# Shaping a minibinder against a ribonuclease regulator domain

The binder covers the exposed edge of a β-sheet, a neighbouring helix and a stretch of the sheet's face, a surface that mixes hydrophobic patches with many acidic side chains. The target is a Planctomycetota protein containing a regulator of ribonuclease activity B domain.

Target sequence: MQFPSDENGDVLRSMFESGMDLTAAYDIDFEHIFPDLQSAERMCERTAPLGHHPELRELNEPDYTRQGFYYEVRVCVRIVPTHADITRLEQELGHLAESCGGQADGWGVLQD

Starting 64-residue minibinder: MKKAKYFFNEHSFGGYPPGYTAEFEYDPDDPRPNVIIVDATIKDKDGNEVEREIMEIPKFLFKQ

Folding the sequences together gives this model.
Amino acid sequence: MQFPSDENGDVLRSMFESGMDLTAAYDIDFEHIFPDLQSAERMCERTAPLGHHPELRELNEPDYTRQGFYYEVRVCVRIVPTHADITRLEQELGHLAESCGGQADGWGVLQD
Amino acid sequence: MKKAKYFFNEHSFGGYPPGYTAEFEYDPDDPRPNVIIVDATIKDKDGNEVEREIMEIPKFLFKQ
């Protein structure tokens, strides 16, 4: 399987090399950070109607709070993790987070 | 205890390069409502341990 030469391609390659079946669907955790509770709550309000599972929590890590980020919203989306779909959702949810006053912070997926 | 591996692309402050992974053991009966806290082994793209980190992993990612 061939993967694009970018950050998401690198992660997908690691998943493939670890034995994951990339033709199957996985719960992908898209991460976003916010300066205040109101911004984070707006993100939750906008993502839940899309059928996604948002989860809001406080950030207490000094690296985040020193930069003015106090809340995180993780948005769980179940998809087949193609490079195109991961990248599209990352951008769409990132733009949505920016409209709420926050920003994208990455994504992850669990193999257990 | 169960074992898991977390794949990620982090854009945050102090984040790891793409292709790094976190490996950990976790208690599936952890009573916390939203997260499981784990002591993860962070590995590079070649599988070499680079450090250990306490991480909060959202419970909805565990499909048990």
């Amino acid at each position: 399987m061939q993967f694009p030469s970018d950050e998401n391609g690198d992660v997908l390659r690691s998943m493939f090399e670890s034995g994951m079946d990339l033709t199957a669907a996985y719960d992908i955790d898209f991460e976003h950070i916010f300066p205040d509770l109101q911004s984070a709550e707006r993100m939750c309000e906008r993502t839940a109607p899309l059928g996604h599972h948002p989860e809001l929590r406080e950030l207490n890590e000094p690296d985040y709070t020193r930069q003015g980020f106090y809340y995180e919203v993780r948005v769980c989306v179940r998809i087949v993790p193609t490079h195109a779909d991961i990248t599209r959702l990352e951008q769409e949810l990132g733009h949505l987070a920016e409209s709420c006053g926050g920003q994208a912070d990455g994504w992850g997926v669990l193999q257990d | 205890m169960k074992k898991a591996k977390y794949f990620f692309n982090e854009h945050s402050f102090g984040g790891y390069p793409p292709g790094y992974t976190a490996e950990f053991e976790y208690d599936p009966d952890d009573p916390r409502p939203n997260v499981i806290i784990v002591d993860a082994t962070i590995k590079d793209k070649d599988g070499n341990e680079v450090e250990r980190e306490i991480m909060e992993i959202p419970k909805f990612l565990f499909k048990q």

Every structure and every statement about binding here comes from computational prediction, not from measurement. Each trial edits the template, meaning the best design so far, and is compared with it. Edited residues belong to the binder, and the partners they touch belong to the target.

## Trial 1: F24W and F60W

Phe24, in the binder's second strand, rests on target Leu110, while Phe60, in a loop, lies against His53, Glu55 and Cys76. Enlarging both is expected to reduce affinity.

Trp24 keeps its partner, and Trp60 adds Arg74 and a hydrogen bond to Glu55. Elsewhere, two binder contacts with target Asp112 disappear, so the larger rings may shift the fit.

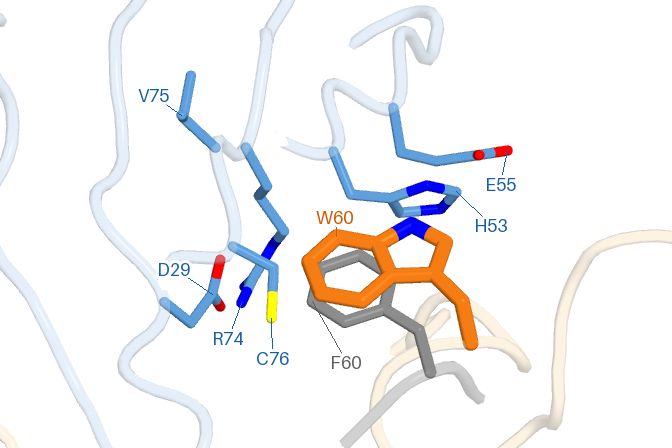
F60W near target His53, Glu55, Arg74 and Cys76, with the old side chain gray, the new one orange and target residues blue. Each close-up shows one of several predicted models, with close polar atoms joined by dashes; the text follows the consensus of the predictions, so the two can differ.

## Trial 2: S12N

Ser12, in the loop after the first strand, hydrogen-bonds to target Tyr64 and, through its backbone, to Asp105. With asparagine, predicted affinity is essentially unchanged.

Asn12 leaves Tyr64 and bonds to Gln103, Asp105 and the backbone of Ala104. Hydrogen bonds lost elsewhere may offset these. The template stays.

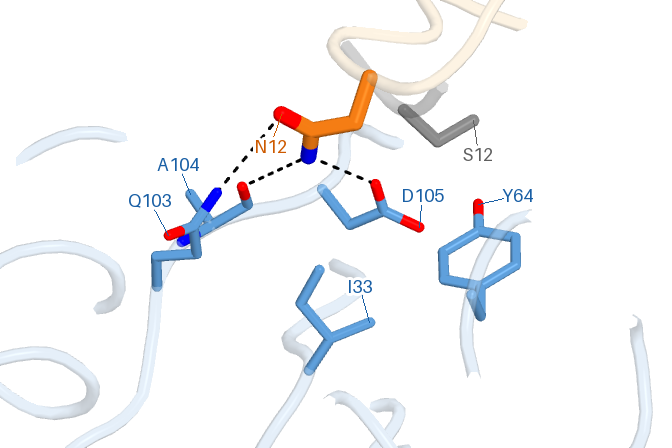
S12N with target Tyr64, Gln103, Ala104 and Asp105.

## Trial 3: Y6S

Tyr6, in the first strand, lies over target Gly108, Val109 and Leu110 and hydrogen-bonds to Asp29 and Glu31. Serine brings a large predicted loss.

Ser6 only grazes Val109 and Leu110. It retains a hydroxyl, but probably lacks the reach and surface that let the ring cover this part of the sheet.

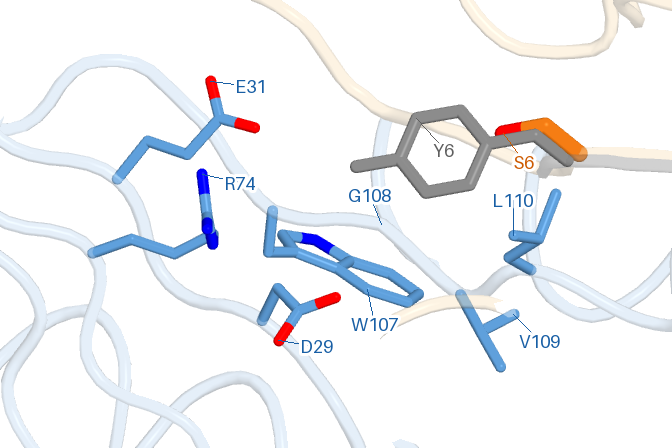
Y6S with target Asp29, Glu31, Gly108, Val109 and Leu110.

## Trial 4: V35I

Val35, in the third strand, has no lasting contact with the target. Isoleucine leaves predicted affinity about level.

Ile35 also stays clear, so its extra carbon apparently has little to act on. The edit is not kept.

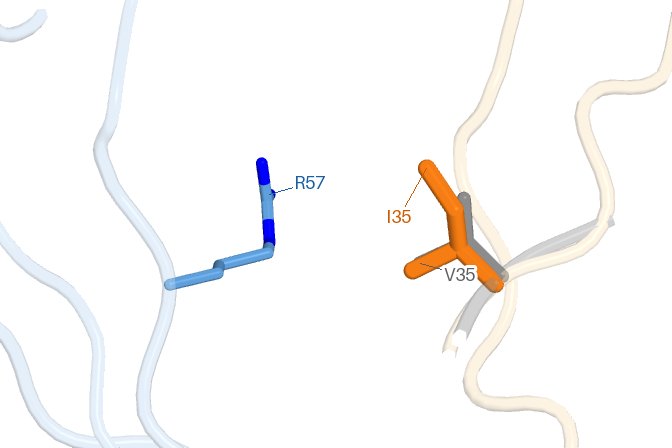
V35I near target Arg57.

## Trial 5: H11L, S12N, V35I and F60Q

His11 hydrogen-bonds to target Glu7, lies on Asp105 and Gly106, and pairs its backbone with Asp105. Ser12 engages Tyr64 and Asp105, Val35 is free, and Phe60 covers His53, Glu55 and Cys76. The combination gives a predicted gain and becomes the template.

Leu11 gives up Glu7, keeps the backbone pairing and extends onto Ala104. Asn12 makes the same hydrogen bonds as in trial 2, Ile35 remains free, and Gln60 touches only Cys76. Since S12N and V35I were neutral alone, H11L or F60Q may be responsible, although the edits could also cooperate.

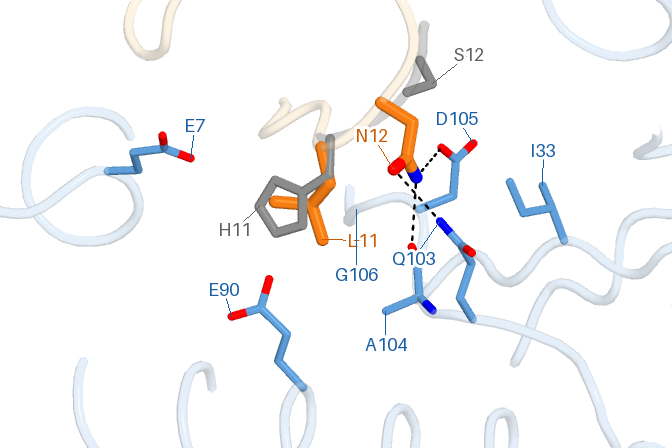
H11L and S12N with target Glu7, Gln103, Ala104, Asp105 and Gly106.

## Trial 6: A4W

Ala4, early in the first strand, sits against target Leu110 and Asp112. Tryptophan is expected to reduce affinity sharply.

Trp4 touches the same pair, but binder Leu11 loses its backbone bond to target Asp105. Bulk at one end of the strand may lever the other end out of place.

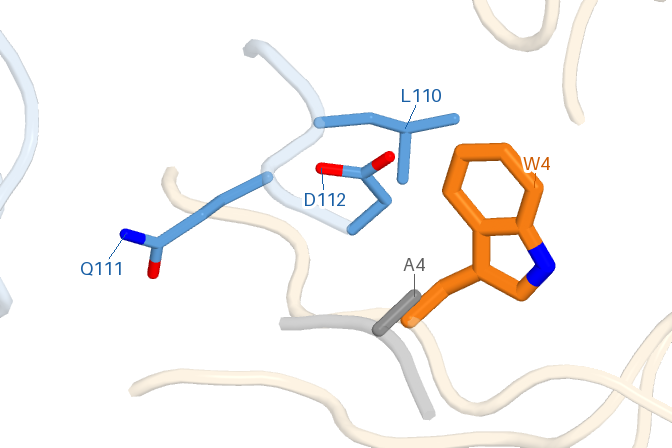
A4W with target Leu110, Gln111 and Asp112.

## Trial 7: N9L

Asn9, in the first strand, hydrogen-bonds to target Glu7 and Asn8, touches Val11 and Trp107, and pairs its backbone with Trp107. With leucine, predicted affinity increases, and the edit enters the template.

Leu9 preserves the backbone pairing and leans on Trp107 and Glu7. A nonpolar side chain beside the indole ring seems worth more than the amide's hydrogen bonds, which water could equally supply.

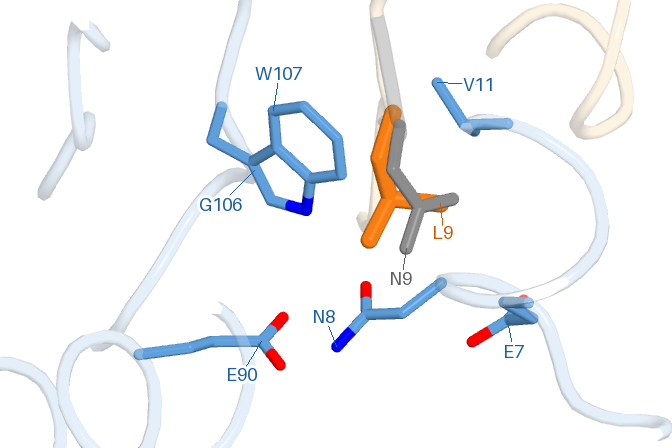
N9L with target Glu7, Asn8, Val11 and Trp107.

## Trial 8: N34F and L61I

Both positions are in loops: Asn34 brushes target Glu55, and Leu61 lies against Asp27 and Asp29. The result is a large predicted loss.

Phe34 finds no stable partner, Ile61 exchanges Asp27 for Leu110, and the salt bridge from binder Lys45 to target Asp10 goes. These modest shifts do not readily explain the drop.

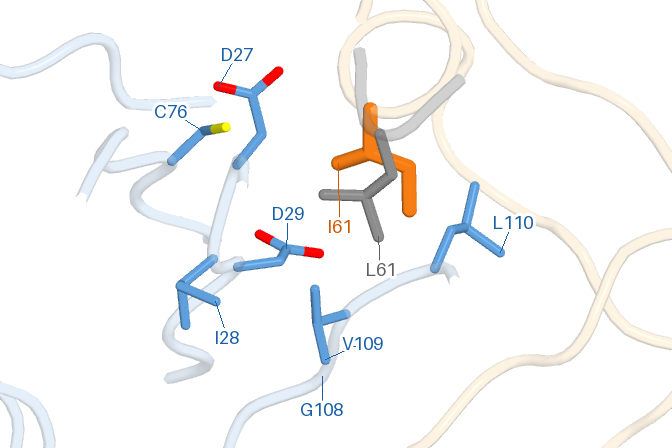
L61I with target Asp27, Asp29 and Leu110.

## Trial 9: F7R

Phe7 nestles among target Ser14, Met15, Ser18, Met20 and Gln111, while its backbone pairs with Val109. Predicted affinity decreases steeply with arginine.

No reliable binding arrangement emerges. A charged group is probably a poor substitute for an aromatic ring in this methionine-lined pocket.

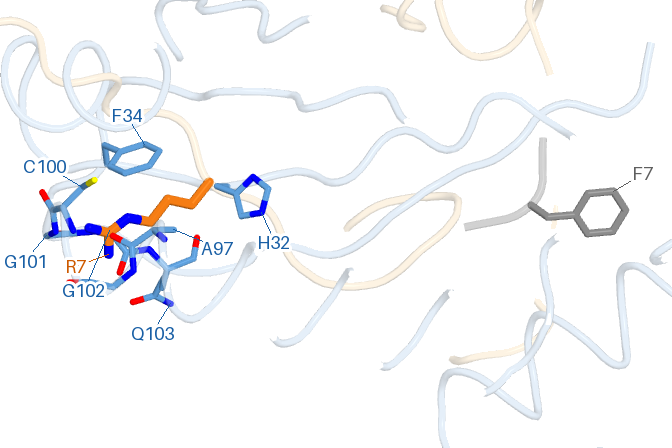
F7R, with the variant overlaid on the template's pose and target His32, Phe34, Glu98 and Gln103 drawn.

## Trial 10: E56S

Glu56, in the fourth strand, forms a salt bridge with target Arg57. Serine makes no appreciable difference to predicted affinity.

The bridge goes, and the backbone of Ser56 bonds to Arg74, perhaps an even exchange. The template keeps Glu56.

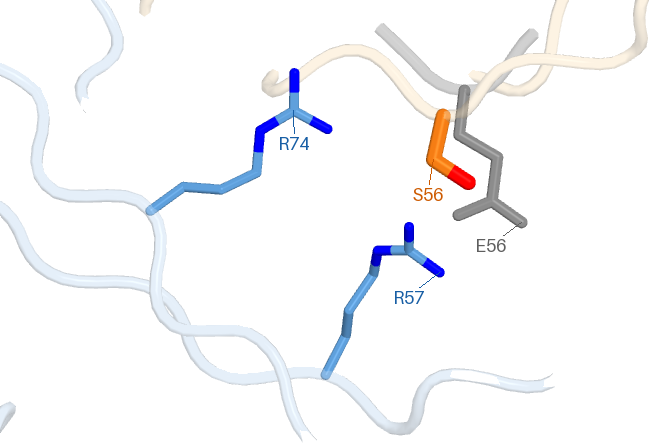
E56S with target Arg57 and Arg74.

## Trial 11: N12M

Asn12 hydrogen-bonds to target Gln103, Asp105 and the backbone of Ala104. Methionine is expected to reduce affinity.

Met12 retains only a backbone bond to Asp105 and turns toward Ile33, Tyr64, Gln67 and Phe69. Binder Phe13 already uses that patch and now loses Ile33. The methionine likely competes with its neighbour while forfeiting the polar bonds that serine or asparagine can make.

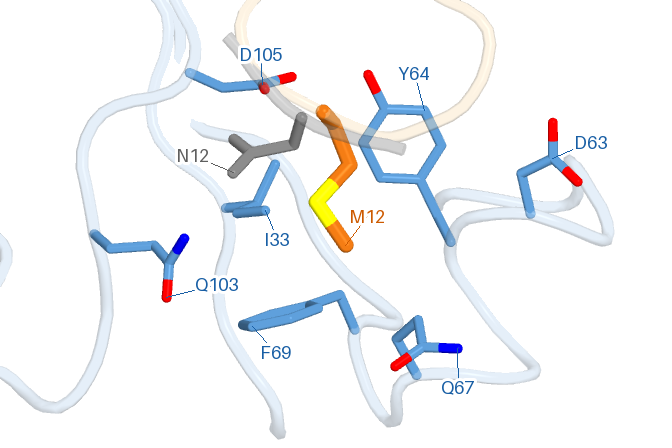
N12M with target Ile33, Tyr64, Gln67, Phe69 and Asp105.

## Trial 12: F7M, L9M, E10P and F13V

Phe7 fills its pocket, Leu9 meets target Glu7 and Trp107, Glu10 skims Asp105, and Phe13 covers Ile33, Tyr64, Gln67 and Phe69. Together the edits cause a large predicted loss.

Met7 no longer reaches Ser18, Met20 or Gln111. Met9 adds Asn8 and Val11, Pro10 makes only glancing contact, and Val13 keeps the same partners. An underfilled pocket or a proline-strained strand could be the cause, but neither is isolated.

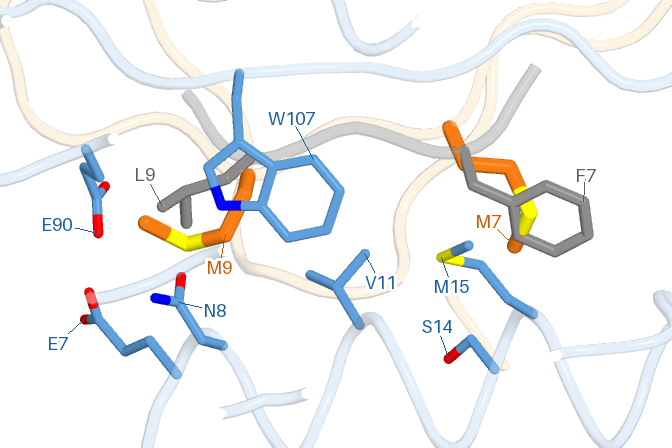
F7M and L9M with target Glu7, Val11, Ser14, Met15 and Trp107.

## Trial 13: G19N and E56S

Gly19, in a loop, lightly touches target Asp10, Val11 and Ser14, while Glu56 bridges to Arg57. This pair is expected to enhance affinity, and both edits are carried forward.

Asn19 merely grazes Ser14, but Ser56 now bonds to Arg74 through both side chain and backbone. Binder Asn34, Pro58 and Gln60 gain contacts with target Glu55, Cys76 and Asp27, respectively. E56S alone was neutral, so Asn19 seems to contribute, perhaps indirectly by reshaping its loop.

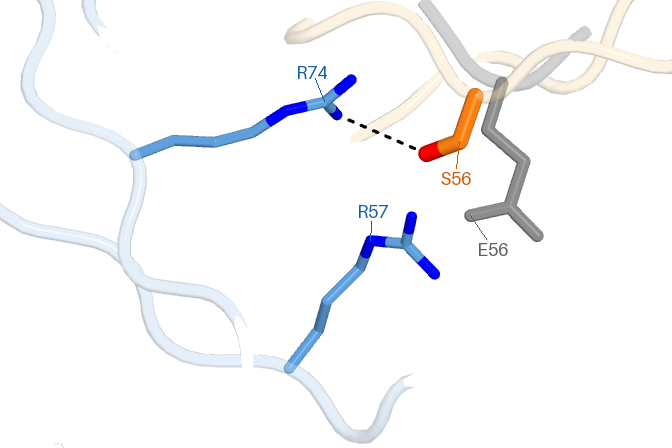
E56S beside target Arg57 and Arg74.

## Trial 14: F7Y and L61V

Phe7 occupies the pocket by target Met15 and Met20, and Leu61 spans Asp27, Asp29 and Leu110. Predicted affinity decreases greatly.

Tyr7 stays in the pocket and adds hydrogen bonds to Ser18 and Gln111. Val61 holds only Leu110, and binder Pro58 and Gln60 lose their recently gained contacts. Either the cost of burying a hydroxyl or a loosened loop could outweigh the new bonds.

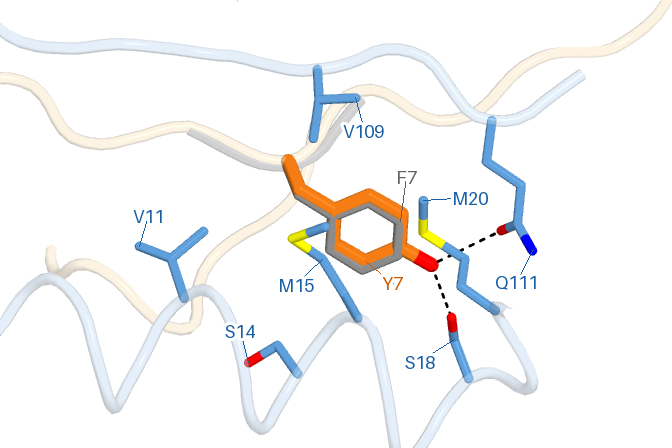
F7Y with target Met15, Ser18, Met20 and Gln111.

## Trial 15: F62Y

Phe62, in the final loop, rests on target Leu110. Adding a hydroxyl produces a large predicted loss.

Tyr62 has no persistent target contact, and binder Ala4 parts from target Leu110 and Asp112. The polar tip may disrupt the nonpolar cluster around Leu110.

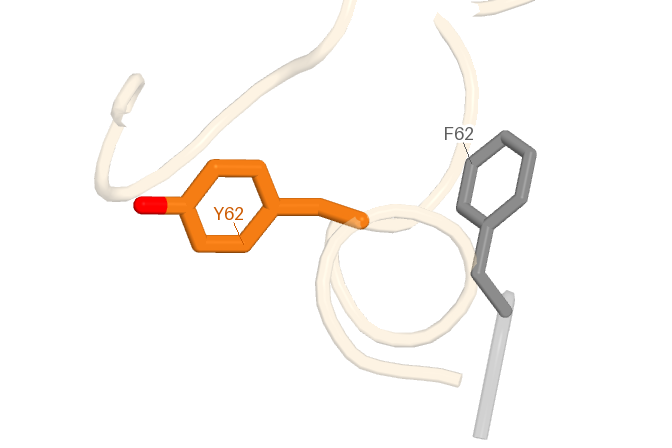
F62Y, with the old binder overlaid on the new pose and no target residue near enough to draw.

## Trial 16: F7N and Q64F

Phe7 sits in its pocket, while the terminal Gln64 touches target Tyr26 and hydrogen-bonds to the backbone of Asp27. These edits are expected to reduce affinity severely.

The complex cannot be modelled with confidence. A small amide in place of the pocket's ring is a plausible cause, though Phe64 also lacks a hydrogen-bonding side chain.

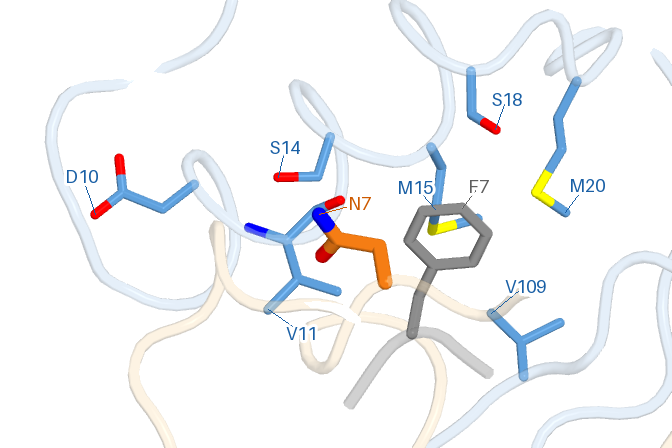
F7N, with the variant overlaid on the template's pose, near target Ser14, Met15, Ser18 and Met20.

## Trial 17: L11H and M55L

Leu11 lies along target Ala104, Asp105 and Gly106, whereas Met55, in the fourth strand, has no regular partner. The outcome is a predicted loss.

His11 keeps those contacts and adds a hydrogen bond to Glu90, and Leu55 remains off the interface. A preference for leucine at position 11 would agree with trial 5, but M55L could act through the binder's own fold.

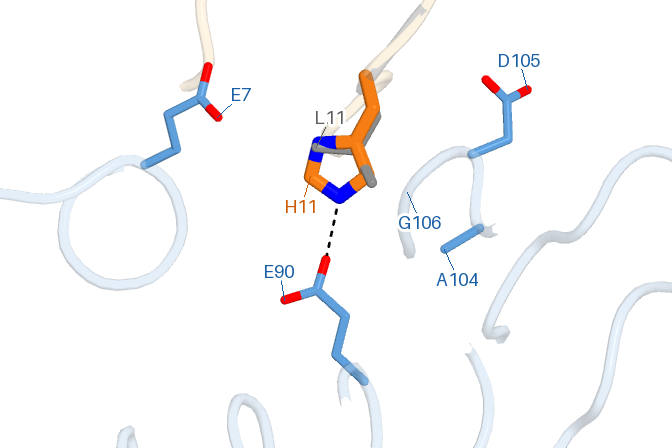
L11H with target Glu90, Ala104, Asp105 and Gly106.

## Trial 18: F8T, N12H, F13Y and Q60Y

Phe8 lightly contacts target Val11, Trp107 and Gly108. Asn12 bonds to Gln103, Ala104 and Asp105, Phe13 covers the Tyr64 patch, and Gln60 meets Asp27 and Cys76. Predicted affinity decreases drastically.

No trustworthy pose results, so contacts cannot show which edit is responsible.

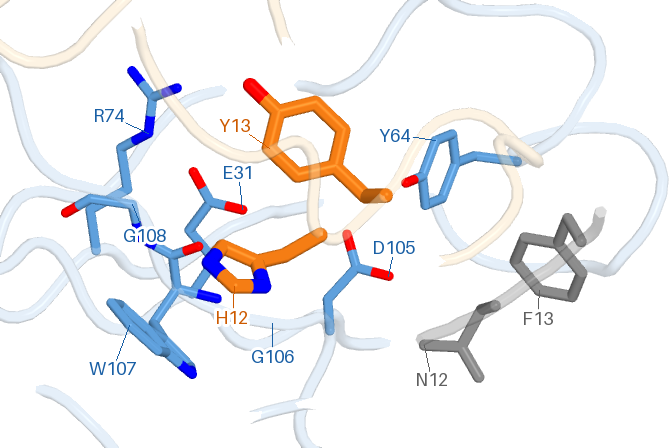
F13Y and N12H, with the variant overlaid on the template's pose, near target Glu31, Tyr64, Asp105 and Trp107.

## Trial 19: A4V, F7S, L9M and I57L

Ala4 meets target Leu110 and Asp112, Phe7 fills its pocket, Leu9 leans on Glu7 and Trp107, and Ile57 brushes Arg74. A large predicted loss follows.

The binder's placement is again uncertain. Serine would leave the pocket mostly empty, although the other edits may contribute.

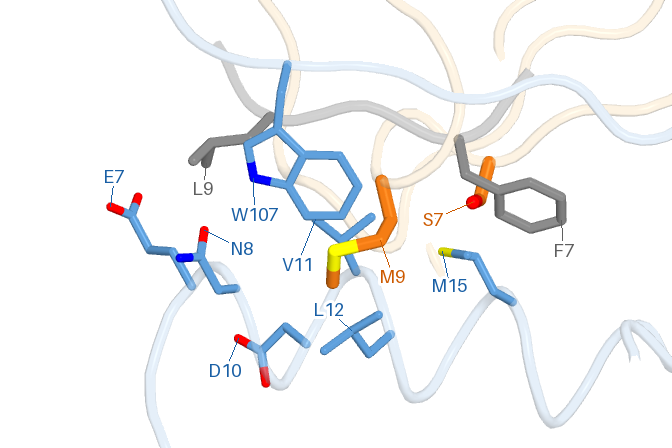
F7S and L9M, with the variant overlaid on the template's pose, near target Glu7, Val11, Met15 and Trp107.

## The best design

The template from trial 13 is the best overall, carrying N9L, H11L, S12N, G19N, V35I, E56S and F60Q. Its interface is modelled with confidence, and its predicted affinity is far above that of the start.

Final sequence: MKKAKYFFLELNFGGYPPNYTAEFEYDPDDPRPNIIIVDATIKDKDGNEVEREIMSIPKQLFKQ

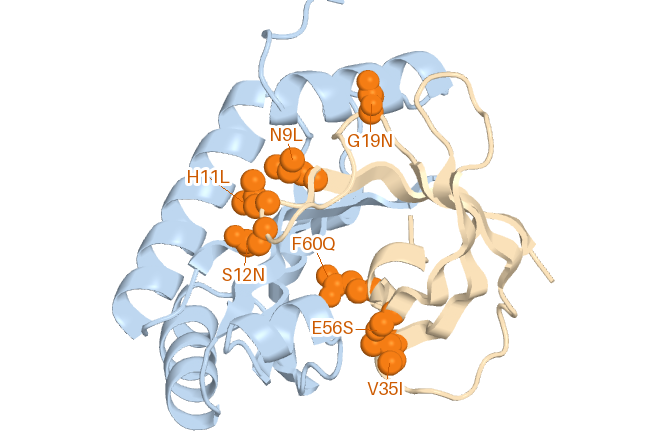
The whole final complex, with the target pale blue, the binder pale orange and side chains that differ from the start as orange spheres.

## What this target wants

The predictions favor a binder that extends the target's sheet, with the backbones of binder residues 5, 7, 9 and 11 bonding to target Gln111, Val109, Trp107 and Asp105.

Along this stretch of the binder they favor a small residue at 4, tyrosine's ring at 6 and phenylalanine at 7, in the pocket by target Met15 and Met20. Every variant that replaces Phe7 shows a large predicted loss, though only arginine is tested alone. Leucine is preferred over asparagine at 9 and, less certainly, over histidine at 11. Position 12 suits a short polar side chain, leaving the nearby hydrophobic patch to binder Phe13.

Across the sheet's face, the models favor keeping binder Leu61 and Phe62 against target Leu110. Binder Ser56 and Gln60 fit near target Arg74 and Cys76, but accompany predicted gains only in combination with other edits.

The predictions argue against bulk at binder position 4, truncation at 6, charge at 7, a long nonpolar chain at 12 and a hydroxyl on the ring at 62. Additional hydrogen bonds are no guarantee of a predicted gain, and a well-fitted nonpolar side chain can serve better even on this acidic surface.